# Designing a minibinder against an archaeal ferredoxin

A loop cysteine, flanked by glycine and glutamine, lies amid the hydrophobic and charged side chains of the site on our target, an archaeal ferredoxin. The structures and binding effects described here are all computed, and none has been measured.

Target sequence: MTHKAIVVDQMRCNGCQICEIHCSRIKEGKVWLEASRIRIFPFYPGIDIAVVCQQCENAPCMDACPVDAFYRDKGTDAVLIDQEKCVGCRSCIKACPIGAIHLHPEGKKAIKCDLCGGDPECVKRCPENALEYRMTPFDAKKSPDEIAEDIKKKFMITG

Starting binder, 63 residues: QHHEIRKRILKFLLSILRILYKKRMRNSFRARYVIRMAARLARENQELYEIYIDFMYFHSKYQ

Folding the sequences together gives this model.
Amino acid sequence: MTHKAIVVDQMRCNGCQICEIHCSRIKEGKVWLEASRIRIFPFYPGIDIAVVCQQCENAPCMDACPVDAFYRDKGTDAVLIDQEKCVGCRSCIKACPIGAIHLHPEGKKAIKCDLCGGDPECVKRCPENALEYRMTPFDAKKSPDEIAEDIKKKFMITG
Amino acid sequence: QHHEIRKRILKFLLSILRILYKKRMRNSFRARYVIRMAARLARENQELYEIYIDFMYFHSKYQ
């Protein structure tokens, strides 16, 4: 099965965090990296991993929600969170295999990427073209830790 | 002032990054580490964000 998601080329990503700047501007009205839905995580010196929701068909976050706050957008099939229903219990956060969901820094309700309604700002703004909005056959499986180790091995071999 | 010191440090980090880009080392471990340091400094202040963003967009187009 295939679905649209923001696919990251971790070898092109340089960890500049510009995607977080633009995502937070559009979602919160100001630069606020802690509220960005796409996030860059440091693992090793020179190795940063971009994490963004993969809009999984078998969405463990939806299965984990005790108040049924999750639903799918009709236009994009994005996995969305009803902010009025969300109670901030963290069940979805614990269930996500890649850590793509976190609590809003002030509102303390769960937030994640919603694909910007099908026109992702982070994809348009990445200066390294490391992000692509396209059809993919894969749900989120490989953890950021595993990705970081793979990249570390490549730098040690080629470096 | 702390702001002026941070601005000088940011410009210094970006000057190092410019040298690495000229040496075709933009994807190197060193370049990525300098980017991390610059990004962490730039995230603290709106003016620093603008300096950082302008640099990163300009140099990404002309790699």
């Amino acid at each position: 099965m295939t679905h649209k998601a923001i696919v990251v080329d971790q070898m092109r990503c340089n960890g500049c965090q510009i995607c977080e700047i633009h995502c937070s501007r559009i979602k919160e009205g100001k630069v606020w990296l802690e509220a960005s839905r796409i996030r860059i995580f440091p693992f090793y010196p020179g190795i940063d991993i971009a994490v963004v929701c993969q809009q999984c068909e078998n969405a463990p976050c939806m299965d984990a929600c005790p108040v049924d706050a999750f639903y799918r957008d009709k236009g994009t099939d994005a996995v969305l969170i009803d902010q009025e229903k969300c109670v901030g219990c963290r069940s979805c956060i614990k269930a996500c295999p890649i850590g793509a969901i976190h609590l809003h820094p002030e509102g303390k309700k769960a937030i994640k990427c919603d694909l910007c309604g099908g026109d992702p700002e982070c994809v348009k703004r990445c200066p390294e073209n490391a992000l692509e909005y396209r059809m993919t056959p894969f749900d989120a499986k490989k953890s950021p830790d595993e990705i970081a180790e793979d990249i570390k091995k490549k730098f040690m071999i080629t470096g | 002032q702390h702001h002026e010191i941070r601005k000088r440090i940011l410009k210094f980090l970006l000057s190092i990054l410019r040298i690495l880009y000229k040496k075709r080392m933009r994807n190197s471990f060193r370049a990525r580490y300098v980017i991390r340091m610059a990004a962490r400094l730039a995230r603290e202040n709106q003016e620093l964000y603008e300096i950082y963003i302008d640099f990163m967009y300009f140099h990404s187009k002309y790699q």

Binder helix 2 initially lies against the target loops around C13 and G46, while helix 3 covers target C16, I18, I21 and P127. Each trial mutates the running best, which begins as the starting design. Mutations always refer to the binder.

## 1. What do R40A, R43E and Q46M do?

They bring a large predicted loss. In helix 2, binder R43 originally forms a salt bridge with target E34 and rests on L33, while binder R40 and Q46 make little contact. The variant cannot be placed reliably, so repulsion between its new glutamate and target E34 is only an inference.

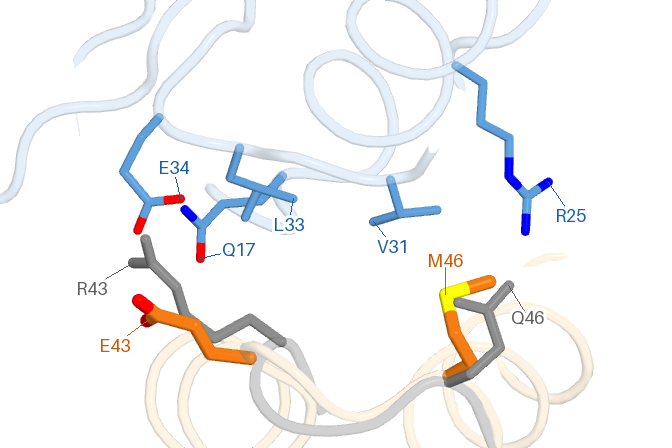
R43E and Q46M are overlaid on the earlier pose near target V31, L33 and E34, with old side chains gray, new ones orange and target residues blue. Here and below, any dashes link polar atoms that lie close in one sampled model; some don't hold up in repeat predictions, and the text doesn't count them.

## 2. How do R32G and R36G fare?

The variant is predicted to bind far more weakly, with no dependable pose. From helix 2, R32 hydrogen-bonds to the target backbone at M11 and C13. Binder R36 does so at target Y44 and I47, and also pairs with D48. Glycines cannot supply these side-chain contacts and may loosen the helix.

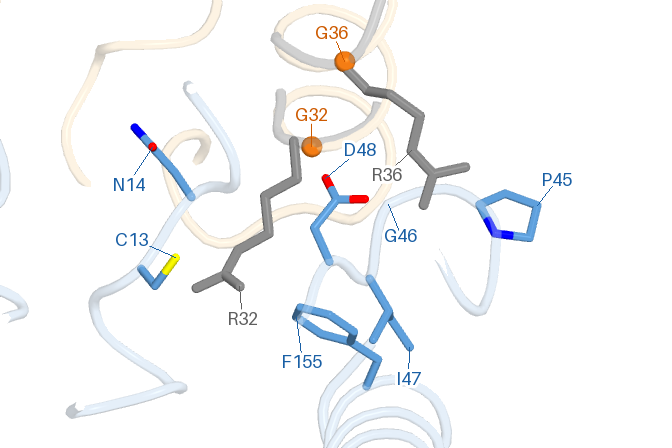
R32G and R36G are overlaid on the earlier pose near target C13, I47 and D48.

## 3. What follows from R32L, R36T and A39V?

This is a much poorer predicted binder, and its placement is uncertain. Leucine and threonine probably cannot replace the arginines' long polar reach into the target loops. The effect of A39V, also in helix 2, cannot be separated out.

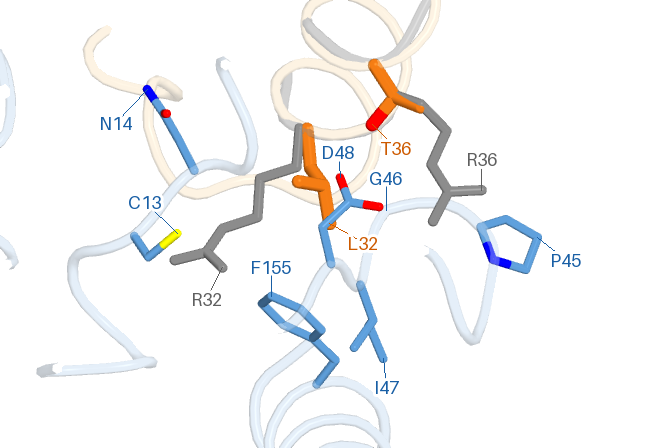
R32L and R36T are overlaid on the earlier pose near target C13, G46 and D48.

## 4. What happens with R36K and I53L?

The pair is computed to be unfavorable. Lysine keeps the charge but only grazes target P42 and D48, losing arginine's backbone hydrogen bonds. Charge alone therefore seems insufficient, although binder residue 53 in helix 3 also shifts from target I21 to I18.

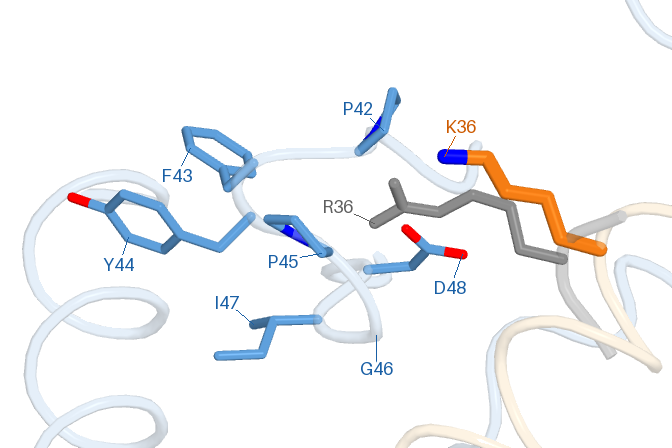
R36K is shown with target Y44, I47 and D48.

## 5. How does the binder respond to R26N, R36D and Y49M?

It is predicted to bind more weakly. Binder loop residue 26 loses its salt bridge to target E128, and D36 puts a like charge near target D48. In helix 3, M49 keeps target I21 but releases V31 and L33. New hydrogen bonds elsewhere apparently do not compensate.

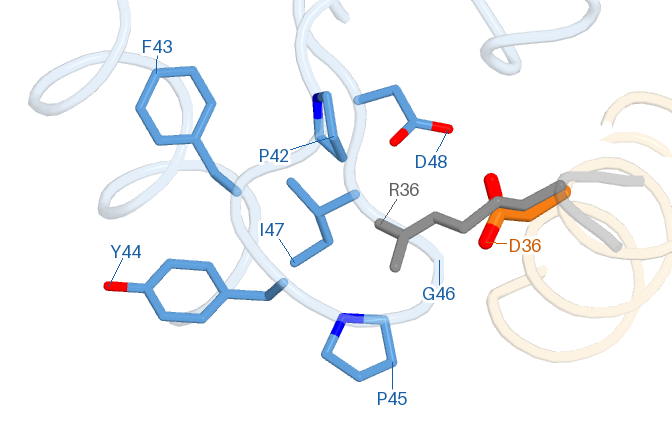
R36D is shown with target P42, Y44 and D48.

## 6. What is the effect of A39Q and M56Y?

Together they are predicted to be very damaging. Yet Q39 adds hydrogen bonds to target G15, C16 and Q17, and Y56 in helix 3 extends beyond target I18 to C16 and P127. The larger side chains may displace neighbors: binder R43 leaves target L33, and binder Y57 loses its packing against target I18 and its bond to the R125 backbone.

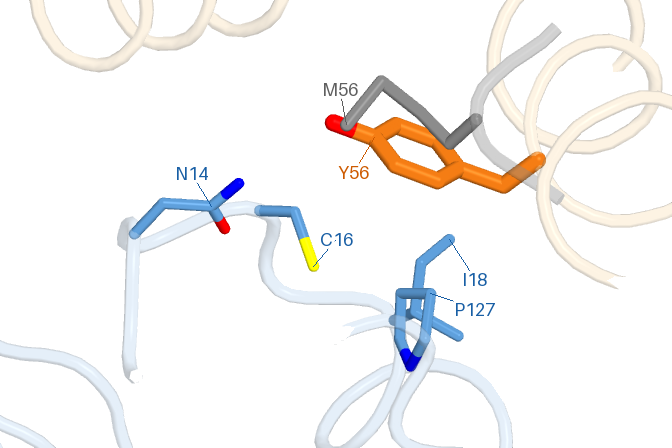
M56Y is shown with target C16, I18 and P127.

## 7. Where do A39L, Q46F and I53T lead?

They lead to a large predicted loss. L39 reaches target Q17, but F46 finds no lasting partner and the smaller, polar T53 nearly loses target I21. Binder R36 also drops its bond to the target I47 backbone. Thinner hydrophobic packing at position 53 is one plausible cause.

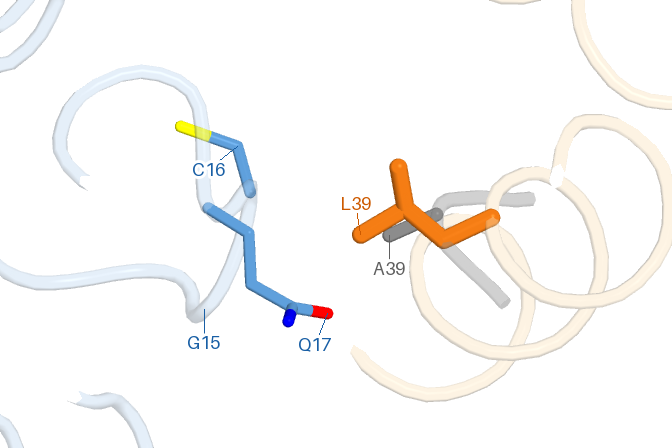
A39L is shown with target G15, C16 and Q17.

## 8. What do L14F, A39V and Y57E change?

The combination is computed to be favorable and becomes the running best. Binder Y57 lies against target I18, R125 and P127; E57 trades that packing for a salt bridge with R125 and keeps a hydrogen bond to target H22. V39 rests on target Q17, which alanine only brushes, while F14 in helix 1 makes no steady contact. Charge pairing and closer packing may both help, but neither is isolated.

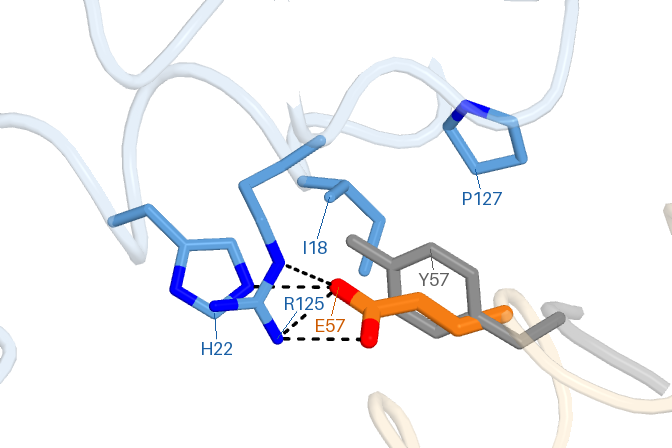
Y57E is shown with target I18, H22 and R125.

## 9. How do R43N and I53Y compare?

They make a poorer predicted binder. N43 gives up an already faint contact with target E34. Y53 hydrogen-bonds to target R25 but leaves I18, and binder E50 loses its salt bridge with that same arginine. The tyrosine may be competing with its neighbor.

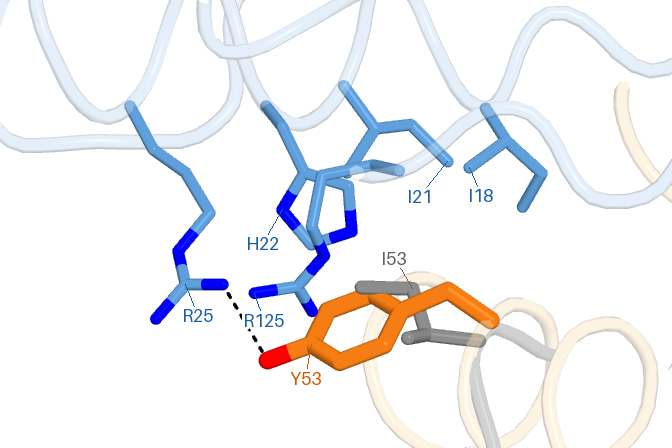
I53Y is shown with target I18, I21 and R25.

## 10. What comes of R32Q, E50R and E57P?

Predicted binding is far weaker, and no reliable pose emerges. The mutations remove the glutamates that pair with target R25 and R125, along with an arginine that bonds to the target backbone. R50 may also repel target R25, and proline may distort helix 3.

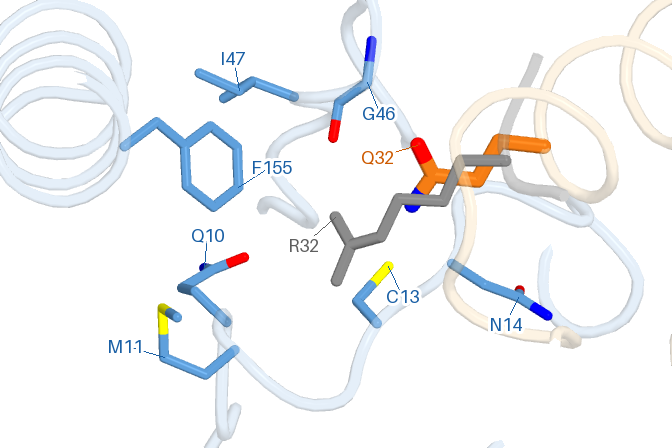
R32Q is shown with target M11, C13 and G46.

## 11. What happens with Q46N, I53A and E57Y?

The set is computed to be strongly unfavorable. N46 loses the bond that glutamine makes to the target V31 backbone in the running best. A53 largely abandons target I18, I21 and H22, and restoring Y57 removes the salt bridge to target R125. Any of these could contribute.

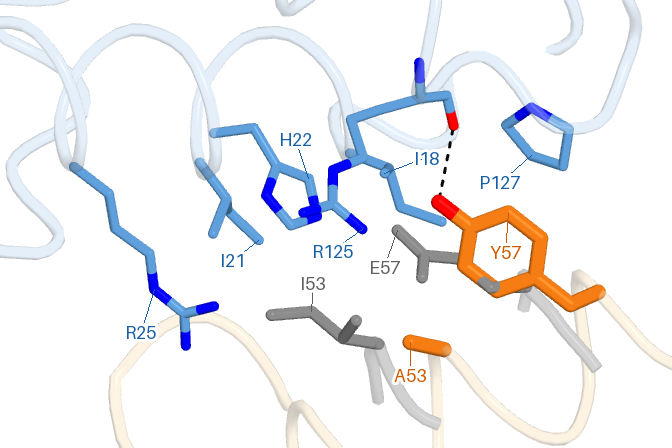
E57Y and I53A are shown with target I18, H22 and R125.

## 12. How do Q46W and M56W fare?

The result is a predicted loss. W46 still touches target V31 but forms no backbone hydrogen bond. W56 spreads over target C16, I18 and P127, while binder I53 comes off target I18. As in trial 6, an aromatic ring at position 56 may gain contact at its neighbors' expense.

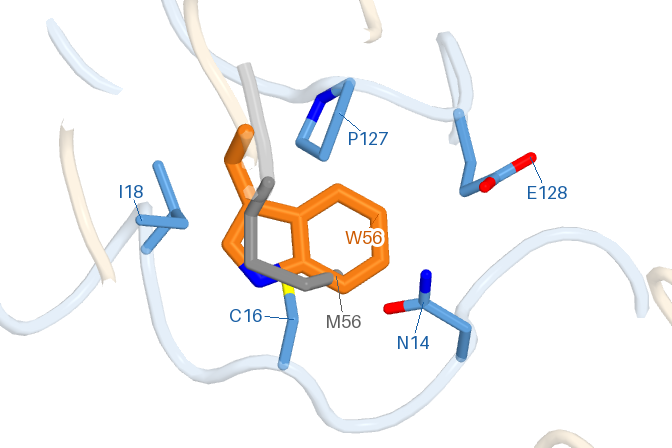
M56W is shown with target C16, I18 and P127.

## 13. What do R32G and Q46R do?

They are predicted to be highly damaging, leaving the pose unresolved. Glycine removes a side chain that bonds to the target backbone and lies against target N14 and F155. That is a likely cost, although replacing binder Q46 beside target V31 could matter too.

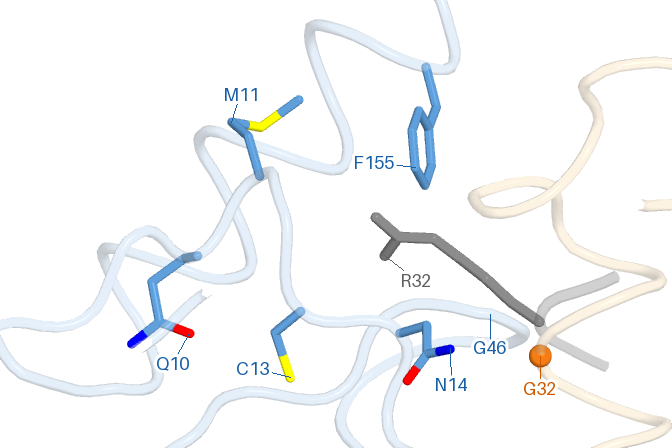
R32G is shown with target M11, C13 and F155.

## 14. What follows from R26L, I35D and R36E?

A much poorer predicted binder results, with no trustworthy placement. L26 cannot form a salt bridge with target E128. In the earlier pose, D35 would put a charge where isoleucine covers target N14 and C16, and E36 would face target D48. All are plausible penalties.

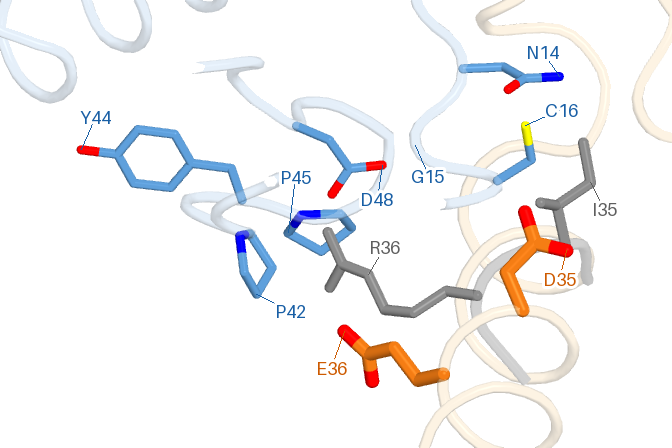
R36E and I35D are shown with target N14, C16 and D48.

## 15. How does the binder respond to F29L, R32Y and R36Q?

The mutations are predicted to be tolerated, with little net change, and are not carried forward. In helix 2, L29 retains target P45. Y32 lies along target P45 and G46 and hydrogen-bonds to D48, while Q36 bonds to the target G15 backbone. A different polar network can apparently stand in for the arginines.

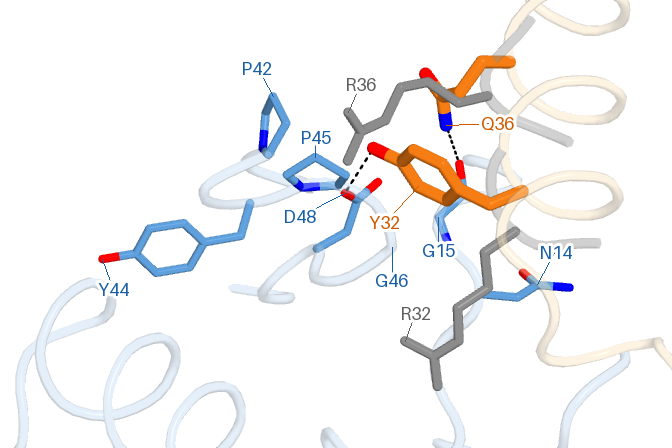
R32Y and R36Q are shown with target G15, P45 and D48.

## 16. What is the effect of Q46E and Y49L?

Predicted binding is about the same, so the running best stays. E46 lets go of target V31, while L49 keeps target I21 and V31 but not L33, which binder R43 picks up. Neither the glutamine's hydrogen bond nor the aromatic ring seems essential.

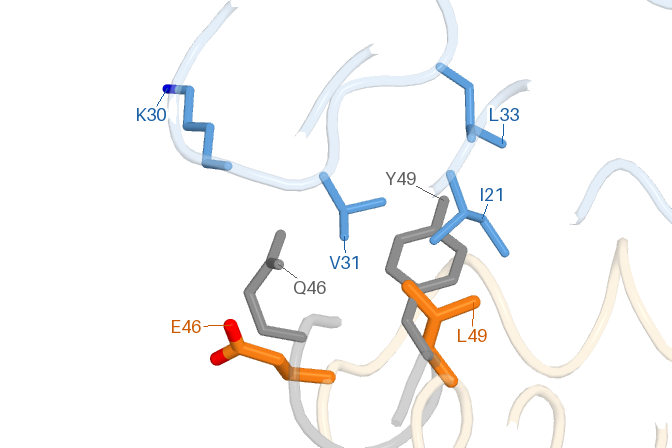
Y49L and Q46E are shown with target I21, V31 and L33.

## 17. Where do Y33R and Y49I lead?

They bring a predicted gain and are kept. In helix 2, R33 only skims target P45 and G46, where tyrosine has no steady contact in the running best. I49 retains just target I21, binder R43 returns to target L33, and binder Q46 leaves target V31. Trial 16 shows similar shifts without a gain, so the contacts do not clearly explain this result.

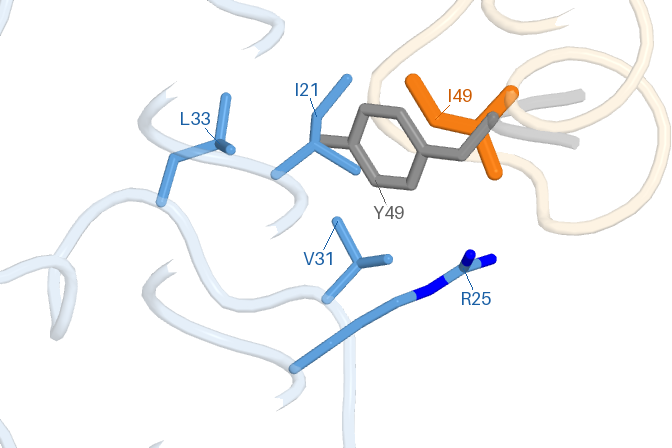
Y49I is shown with target I21, V31 and L33.

## What does this target want from a binder?

The overall best design comes from trial 17. It carries L14F, Y33R, A39V, Y49I and Y57E, and is predicted to bind far more tightly than the start.

Final sequence: QHHEIRKRILKFLFSILRILYKKRMRNSFRARRVIRMAVRLARENQELIEIYIDFMEFHSKYQ

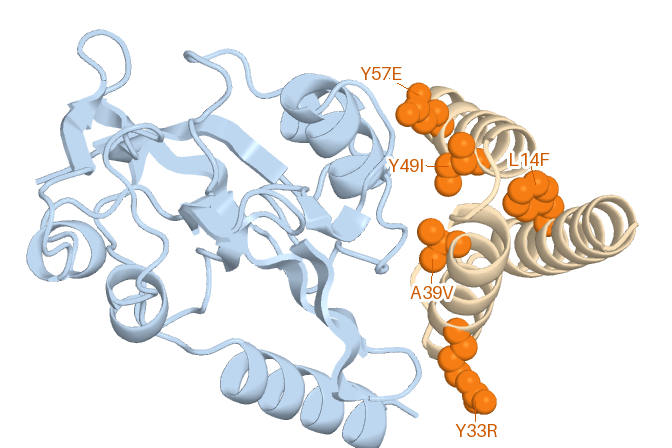
The final complex shows the target in pale blue and the binder in pale orange, with side chains that differ from the start as orange spheres.

On binder helix 2, the predictions favor hydrogen-bonding side chains facing the target loops: R32 and R36, or about equally Y32 and Q36 alongside L29. Nearby, they favor hydrophobic I35 against target N14 and C16, and compact V39 against target Q17.

On helix 3, they favor I49, I53 and M56 over target I18 and I21, with binder Y52 bonding to the target C16 backbone. Complementary charges surround this patch: binder R26, R43, E50 and E57 pair with target E128, E34, R25 and R125, respectively.

Because every trial combines mutations, preferences at single positions remain inferences. With that caution, the predictions argue against glycine at binder position 32, acidic residues at 35, 36 or 43, small residues or tyrosine at 53, and bulky aromatics at 56.